Mutating a nanobody against ribonuclease VapC

The starting design is a nanobody (VHH) modelled against helices, loops and a strand of the ribonuclease VapC from Actinomycetes. All structures here are predicted, and every change in binding is a model's estimate, not a measurement.

Target sequence: MIVVDASVFVHALLDEAVTGQQCRKALESDDRWIAPQHWTVEVLSVVRRLLRAGKIADGRAADAVAALEKLDPEVPLTRVLVPRIWELRGNLTAYNAAYVAAAEAYDCELLTTDVRLSRAPGVRCAVRLLTPL

Starting nanobody: EVQVVESGGGLVQPGGSLRLSCAASGFTSFSRNQLIAWYRQAPGNQHERVAIISRSGSTEYPDSVKGRFTISRDNAKNTGYLQMNSLKSEDTAVYYCARATIFALLFGKGGYWGQGTQVTVSS

Predicted starting complex, target first:
Amino acid sequence: MIVVDASVFVHALLDEAVTGQQCRKALESDDRWIAPQHWTVEVLSVVRRLLRAGKIADGRAADAVAALEKLDPEVPLTRVLVPRIWELRGNLTAYNAAYVAAAEAYDCELLTTDVRLSRAPGVRCAVRLLTPL
Amino acid sequence: EVQVVESGGGLVQPGGSLRLSCAASGFTSFSRNQLIAWYRQAPGNQHERVAIISRSGSTEYPDSVKGRFTISRDNAKNTGYLQMNSLKSEDTAVYYCARATIFALLFGKGGYWGQGTQVTVSS
């Protein structure tokens, strides 16, 4: 059981290189994924940004979006996480704090490719950073 | 050992129906993100995906079979089904079941495949 940061889903859907391979391996090794309610919109926002910047082709973006529709993580109600999200406001955005709050509530590991999230003070869950070797 | 086995193929007249089954064994846990997909290949042709179903029941079909084929799954029995109605001669092919994550399908790497079952539609 793992909480999955949007960055991990983005790499799993788009990145053919080592970080993408590591993200896919981590996701395939655990069959219970958890993400906050906004995870889908975050992934879509990144795919859109990459497409508009010319960093991925139209066909690649379309394939990633179609695959995104097939991902089905467990999604806790944000309302349940609000007190802990608010406690973390000094060090994390509400968007990032929701991932931490979910991982703490489920007593499980948070997977991310974001170094800043892996270094956030006051976190009470294990954070697994997936980076290039 | 993980195994995937198709069954239910055969000879049928145009306009007829068949129901294919895809049984999987040797899995140690449910995966919420495991998909079941059906592919077909006629001699001299490329493989064509004809149906995909997620664990939650989300489905997808190409236009060539939409409205005629229905994929379903029984997660308790670890089995997928392909109901094929209004069969046409162009549906004649070997039908393969695959069990994989969406990433395995997206990048063409991994997954578990059966040996295939022959479907022949002939007048």

Residues are numbered sequentially along each chain, not by an antibody scheme. CDR3 supplies a hydrophobic core: Phe103 sits among the target's Ala12, Leu13, Arg24, Leu27, Trp33 and Leu71, with the nanobody's Ile102, Leu106 and Phe107 covering the adjoining surface. Polar contacts surround this core. Thr101 of CDR3 hydrogen-bonds to target Glu28, Arg32 and Asn33 of CDR1 engage target Asp72, and Glu60 of CDR2 pairs with target Lys70.

Trial 1 is Phe103Met, which is predicted to be very harmful. With the ring at the center of the interface replaced, the model can no longer place the nanobody reliably. Methionine is hydrophobic but slimmer and more flexible, so it probably cannot fill the space between the target's Leu13, Leu27 and Leu71 as a broad aromatic ring does.

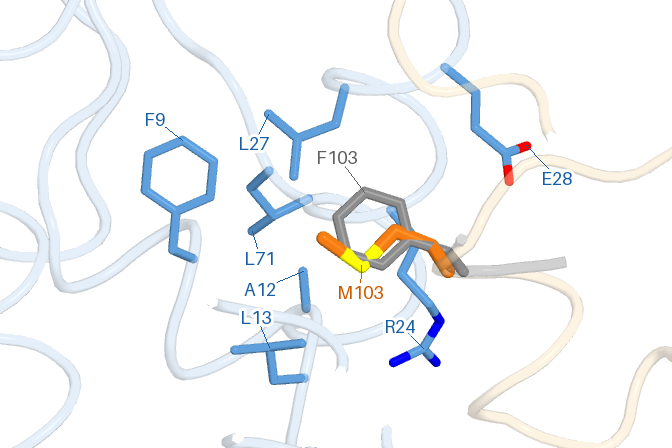
Phe103Met, with the old side chain in gray, the new one in orange and target residues including Leu13, Arg24, Leu27 and Leu71 in blue. In every panel, a dashed line is a polar contact in that particular model; some don't hold up in repeat predictions, and the text doesn't count them.

Trial 2, Glu60Val, is expected to reduce affinity. Glutamate forms a salt bridge with target Lys70, whereas the short, uncharged valine finds no lasting partner. The lost charge pair is the likeliest cause, although the nanobody's Asn33 also gives up its hydrogen bond to the backbone of target Asp72. The starting design remains the current lead.

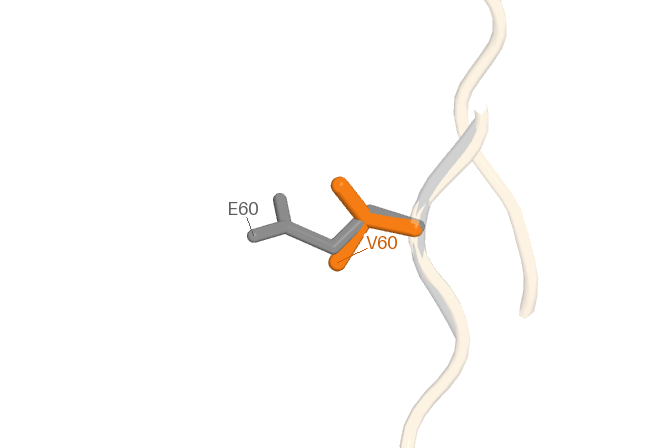
Glu60Val, with the old binder laid onto the new pose and no target residue near enough to draw.

With Ser58Val in trial 3, the nanobody is more likely to bind, by the model. This CDR2 side chain is peripheral in both forms: serine grazes target Lys70, and valine grazes target Glu69. Elsewhere, the nanobody's Leu35 and Ile52 come to rest against Lys70, and its Asn33 shifts a hydrogen bond from the backbone of target Asp72 to that of Asp31. The benefit may therefore be indirect, through closer packing around the lysine's hydrocarbon stem. This variant becomes the current lead.

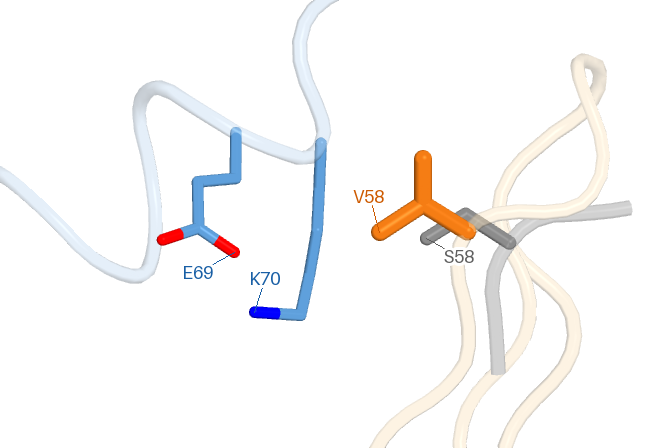
Ser58Val beside target Glu69 and Lys70.

Trial 4 combines Asn33Glu/Ser54Tyr/Ile102Gln and underperforms badly in silico. No dependable pose emerges, so only the old contacts offer clues. In the current lead, Asn33 leans on target Trp33, Ser54 hydrogen-bonds to target Asp72, and Ile102 covers target Ala67, Lys70 and Leu71. A negative charge near acidic loops, a bulky ring in place of serine, or a polar amide on a hydrophobic patch could each be responsible.

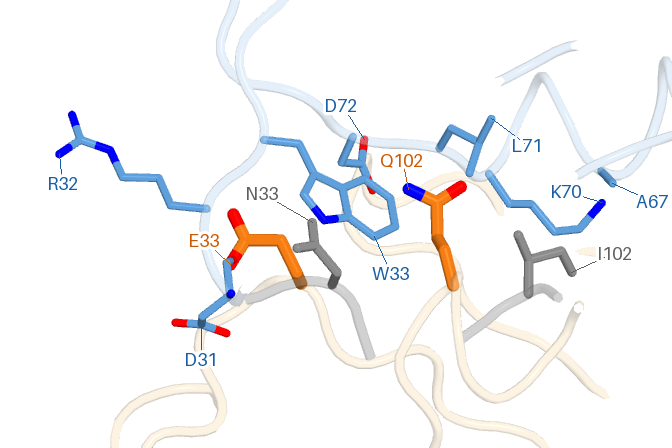
Ile102Gln and Asn33Glu laid onto the earlier design's pose, with target residues including Asp31, Trp33, Ala67, Lys70 and Leu71.

In trial 5, Gln34Leu/Leu105Val is expected to help. Neither the CDR1 position nor the CDR3 position touches the target consistently, before or after, so their own contacts do not explain the result. The nanobody's Val58 now reaches target Lys70 and its Leu106 reaches target Asp63 and Ala67, while its Phe107 leaves target Arg60. A change in how the loops sit is plausible. Both mutations are carried forward.

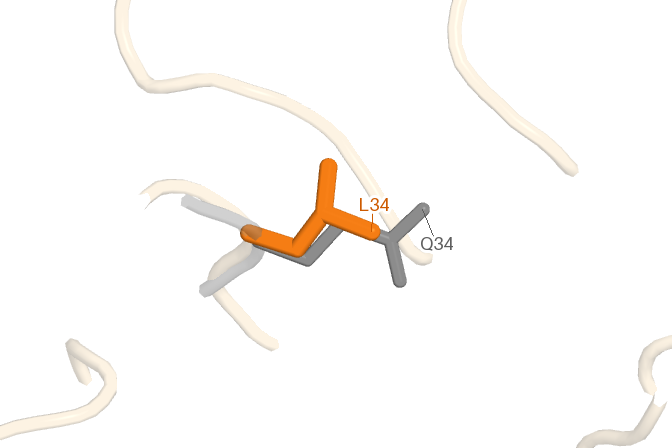
Gln34Leu, with no target residue close enough to be shown.

Trial 6, Thr28Ser/Asn33Asp, is predicted to be harmful. Within CDR1, Thr28 only brushes target Asp31, but Asn33 hydrogen-bonds to that residue's backbone and rests on target Trp33. Neither replacement keeps a stable contact, and the nanobody's Ser56 loses a hydrogen bond to target Asp72. Aspartate has nearly the shape of asparagine, but it lacks the amide donor and brings negative charge to an acidic surface, which makes it the stronger suspect.

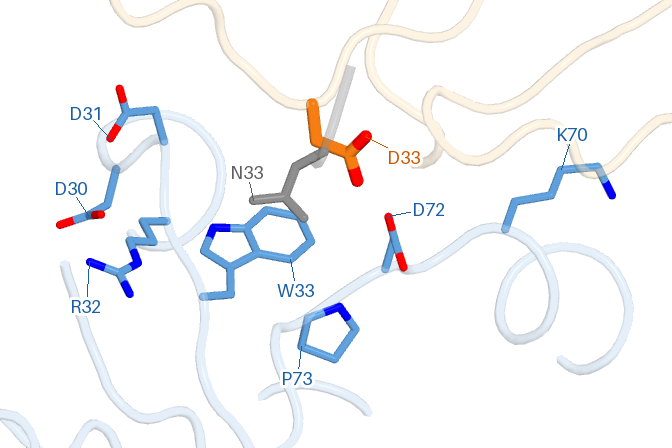
Asn33Asp with target residues including Asp30, Asp31, Trp33 and Asp72.

Arg55Glu/Leu106Ile, in trial 7, is expected to reduce affinity sharply. Arg55 of CDR2 lies at the edge of target Asp72, and glutamate there puts like charges close together. In CDR3, Leu106 lies against target Leu13, Asp63 and Ala67, whereas isoleucine, branched nearer the backbone, only skims Leu13 and Ala67. Repulsion and looser packing may both contribute, and a salt bridge gained between the nanobody's Arg32 and target Asp72 does not compensate.

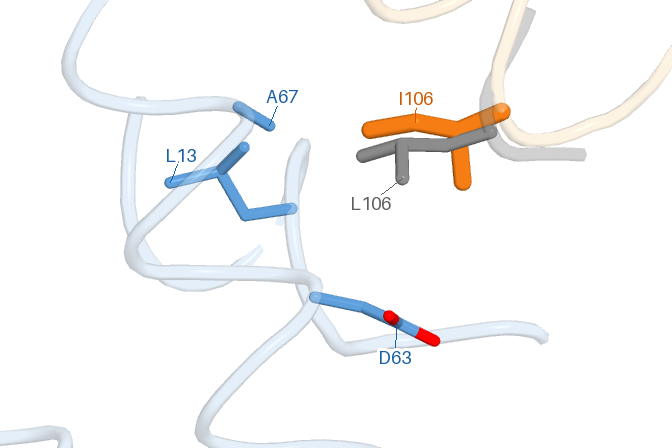
Leu106Ile next to target Leu13, Asp63 and Ala67.

Trial 8 introduces Ser31Lys/Arg55Tyr/Phe107Tyr and outperforms the current lead in silico. Where arginine made only glancing contact, Tyr55 lies against target Asp72 and hydrogen-bonds to it through the nanobody backbone. Tyr107 keeps phenylalanine's contact with target Arg24 and trades packing on target Leu13 and Glu16 for a hydrogen bond to the Leu13 backbone. Lys31 in CDR1 has no steady partner. The tyrosines, which combine a flat ring with a polar hydroxyl, offer a reasonable explanation, but no mutation is isolated. All three enter the current lead.

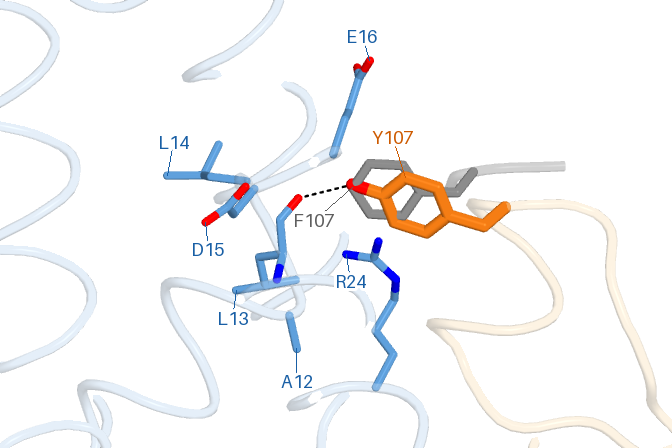
Phe107Tyr beside target Ala12 through Glu16 and Arg24.

In trial 9, Phe30Met/Ile102Val/Phe103Tyr is expected to hurt. Position 30 of CDR1 stays at the fringe of target Asp31. Val102 keeps target Ala67 and Leu71 but, a carbon smaller than isoleucine, loses Lys70. Tyr103 retains all of phenylalanine's neighbors, yet its hydroxyl may be costly to bury in such a nonpolar site. The effects cannot be separated.

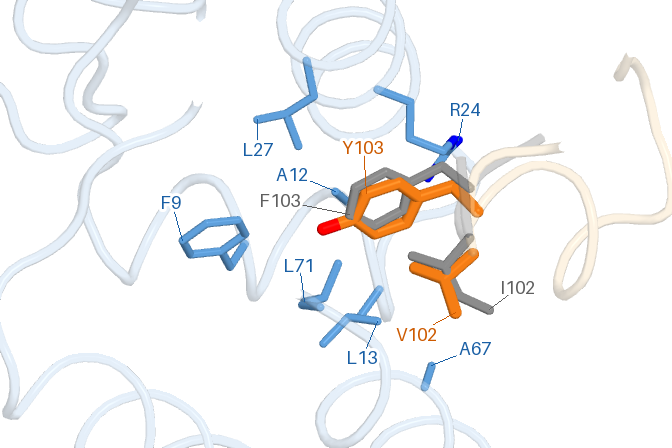
Phe103Tyr and Ile102Val among target residues including Phe9, Leu13, Leu27, Ala67 and Leu71.

Trial 10, Asn33Arg/Tyr107Glu, leaves the nanobody less likely to bind, by the model. The new contacts look attractive: Arg33 stays on target Trp33 and adds hydrogen bonds to the backbone of target Glu28 and Asp30, while Glu107 forms a salt bridge with target Arg24. However, the tyrosine's packing on Arg24 and its bond to target Leu13 are gone. Charged groups must shed water to pair up, so the gains may not repay that loss.

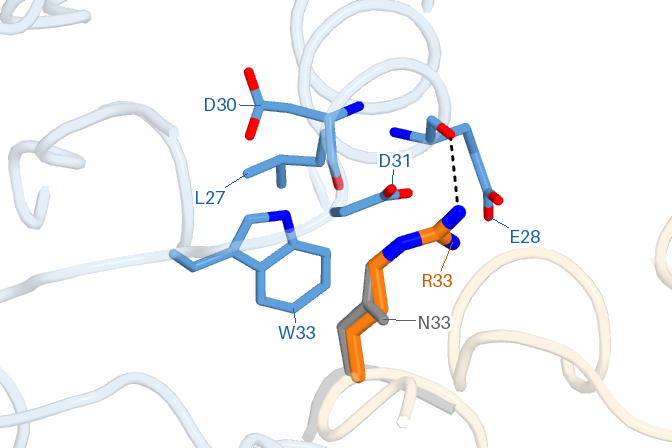
Asn33Arg with target Leu27, Glu28, Asp30, Asp31 and Trp33.

Arg32Leu/Asn33Ser, in trial 11, is predicted to be strongly harmful. The nanobody's Arg32 hydrogen-bonds to the backbone of target Asp72 and Pro73 and lies along Glu74. A leucine side chain cannot make those bonds, and it settles on target Glu28 and Trp33 instead, while serine loses asparagine's hold on Trp33. The whole pose shifts, and CDR2 gives up contacts with target Lys70 and Asp72. This suggests that the CDR1 pair helps set the nanobody's orientation.

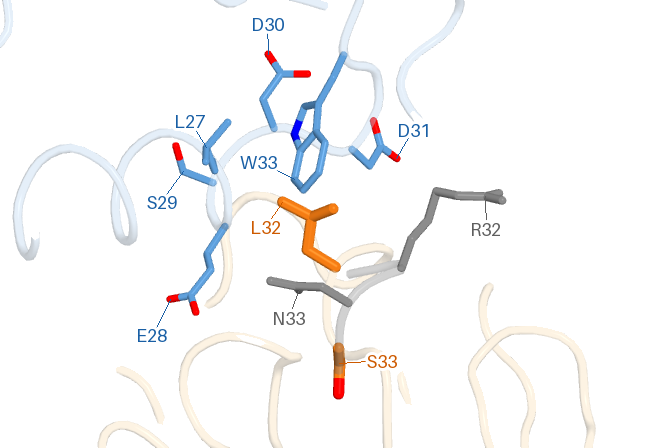
Arg32Leu and Asn33Ser near target Leu27 through Asp31 and Trp33, with the old binder laid onto the new pose.

Trial 12, Asn33Ala/Tyr55Arg/Ile102Val, underperforms in silico. Alanine no longer reaches target Trp33, and Arg55 replaces tyrosine's packing and backbone bond with a salt bridge to target Asp72. Val102 keeps isoleucine's partners this time. The nanobody's Arg32 and Ser56 also lose hydrogen bonds to target Pro73 and Asp72, respectively, so a looser fit along that loop may outweigh the new charge pair.

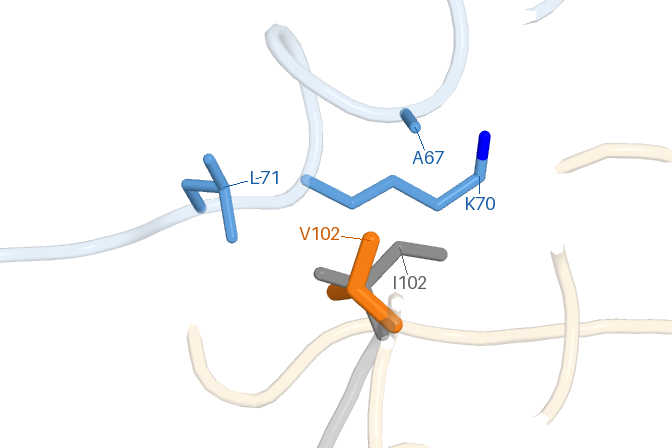
Ile102Val against target Ala67, Lys70 and Leu71.

In trial 13, Phe30Ser/Asn33Ala/Tyr55Asn is expected to hurt greatly. Ser30, like phenylalanine, hardly meets target Asp31, and Ala33 again loses target Trp33. Asn55 preserves the backbone bond to target Asp72 but not the ring's packing. The nanobody's Arg32, though unmutated, loses its contacts from target Asp72 to Glu74, which suggests that the larger side chains around it help hold it in place.

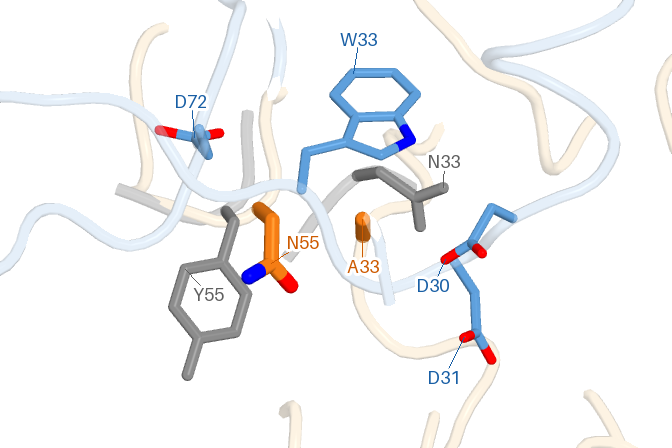
Asn33Ala and Tyr55Asn with target Asp30, Asp31, Trp33 and Asp72.

Trial 14 brings Phe30Glu/Val58Trp/Ala104Arg, and the variant is far less likely to bind, by the model. Trp58 gains a hydrogen bond to target Glu69 but lacks valine's contact with Lys70. Glu30 places an acid near target Asp31, and Arg104 in CDR3 finds no regular partner where alanine grazed target Glu28. The nanobody's Arg32 also slips from target Pro73 and Glu74. These changes only partly explain so large a predicted drop.

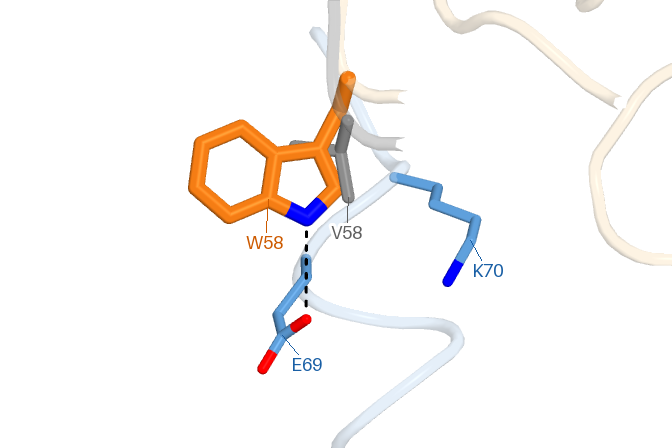
Val58Trp beside target Glu69 and Lys70.

Phe30Arg/Asn33Tyr/Ser56Thr, in trial 15, is expected to reduce affinity. CDR1 gains contact, with Arg30 against target Asp31 and Tyr33 spanning target Asp31 to Trp33 and bonding to the Trp33 backbone. In CDR2, however, Thr56 loses the hydrogen bonds that serine makes to target Asp72, and neighboring Tyr55 loses its backbone bond too. Threonine's extra methyl may crowd this arrangement, or the enlarged CDR1 may displace it.

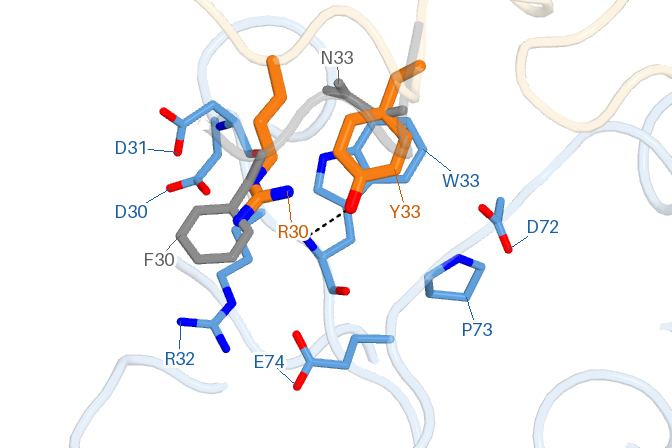
Asn33Tyr and Phe30Arg with target Asp30 through Trp33 and Asp72 through Glu74.

The best design overall is the variant from trial 8, which carries Ser31Lys/Gln34Leu/Arg55Tyr/Ser58Val/Leu105Val/Phe107Tyr. It far outperforms the start in silico, and its interface is predicted with confidence.

Final nanobody: EVQVVESGGGLVQPGGSLRLSCAASGFTSFKRNLLIAWYRQAPGNQHERVAIISYSGVTEYPDSVKGRFTISRDNAKNTGYLQMNSLKSEDTAVYYCARATIFAVLYGKGGYWGQGTQVTVSS

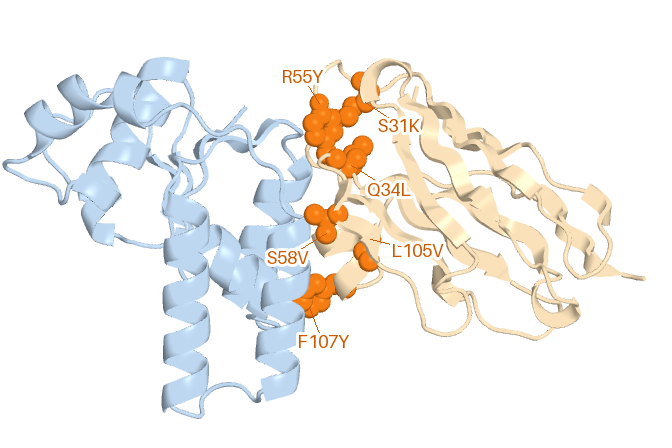
The whole final complex, with the target in pale blue, the nanobody in pale orange and side chains that differ from the start as orange spheres.

For this target, the predictions favor a hydrophobic CDR3 core, with Phe103 among target Leu13, Leu27, Trp33 and Leu71, and Ile102 across target Ala67, Lys70 and Leu71. At its rim, the preferred design uses Thr101 to bond to target Glu28 and Tyr107 to cover target Arg24 and reach the Leu13 backbone. Target Lys70 is best met by an acid at nanobody position 60, with compact nonpolar side chains such as Val58 and Leu35 alongside. The target loop from Asp72 to Glu74 appears to want hydrogen-bond donors and close packing, supplied by the nanobody's Arg32, Tyr55 and Ser56.

The predictions also favor keeping the nanobody's Asn33 on target Trp33, since every variant that replaces it fares worse, though always with other mutations present. They argue against removing the ring at position 103 or the charge at position 60 and, less directly, against shrinking the CDR1 contact residues or placing acids near target Asp31 and Asp72. A new salt bridge or hydrogen bond is no assurance of a predicted gain when it comes at the cost of these contacts.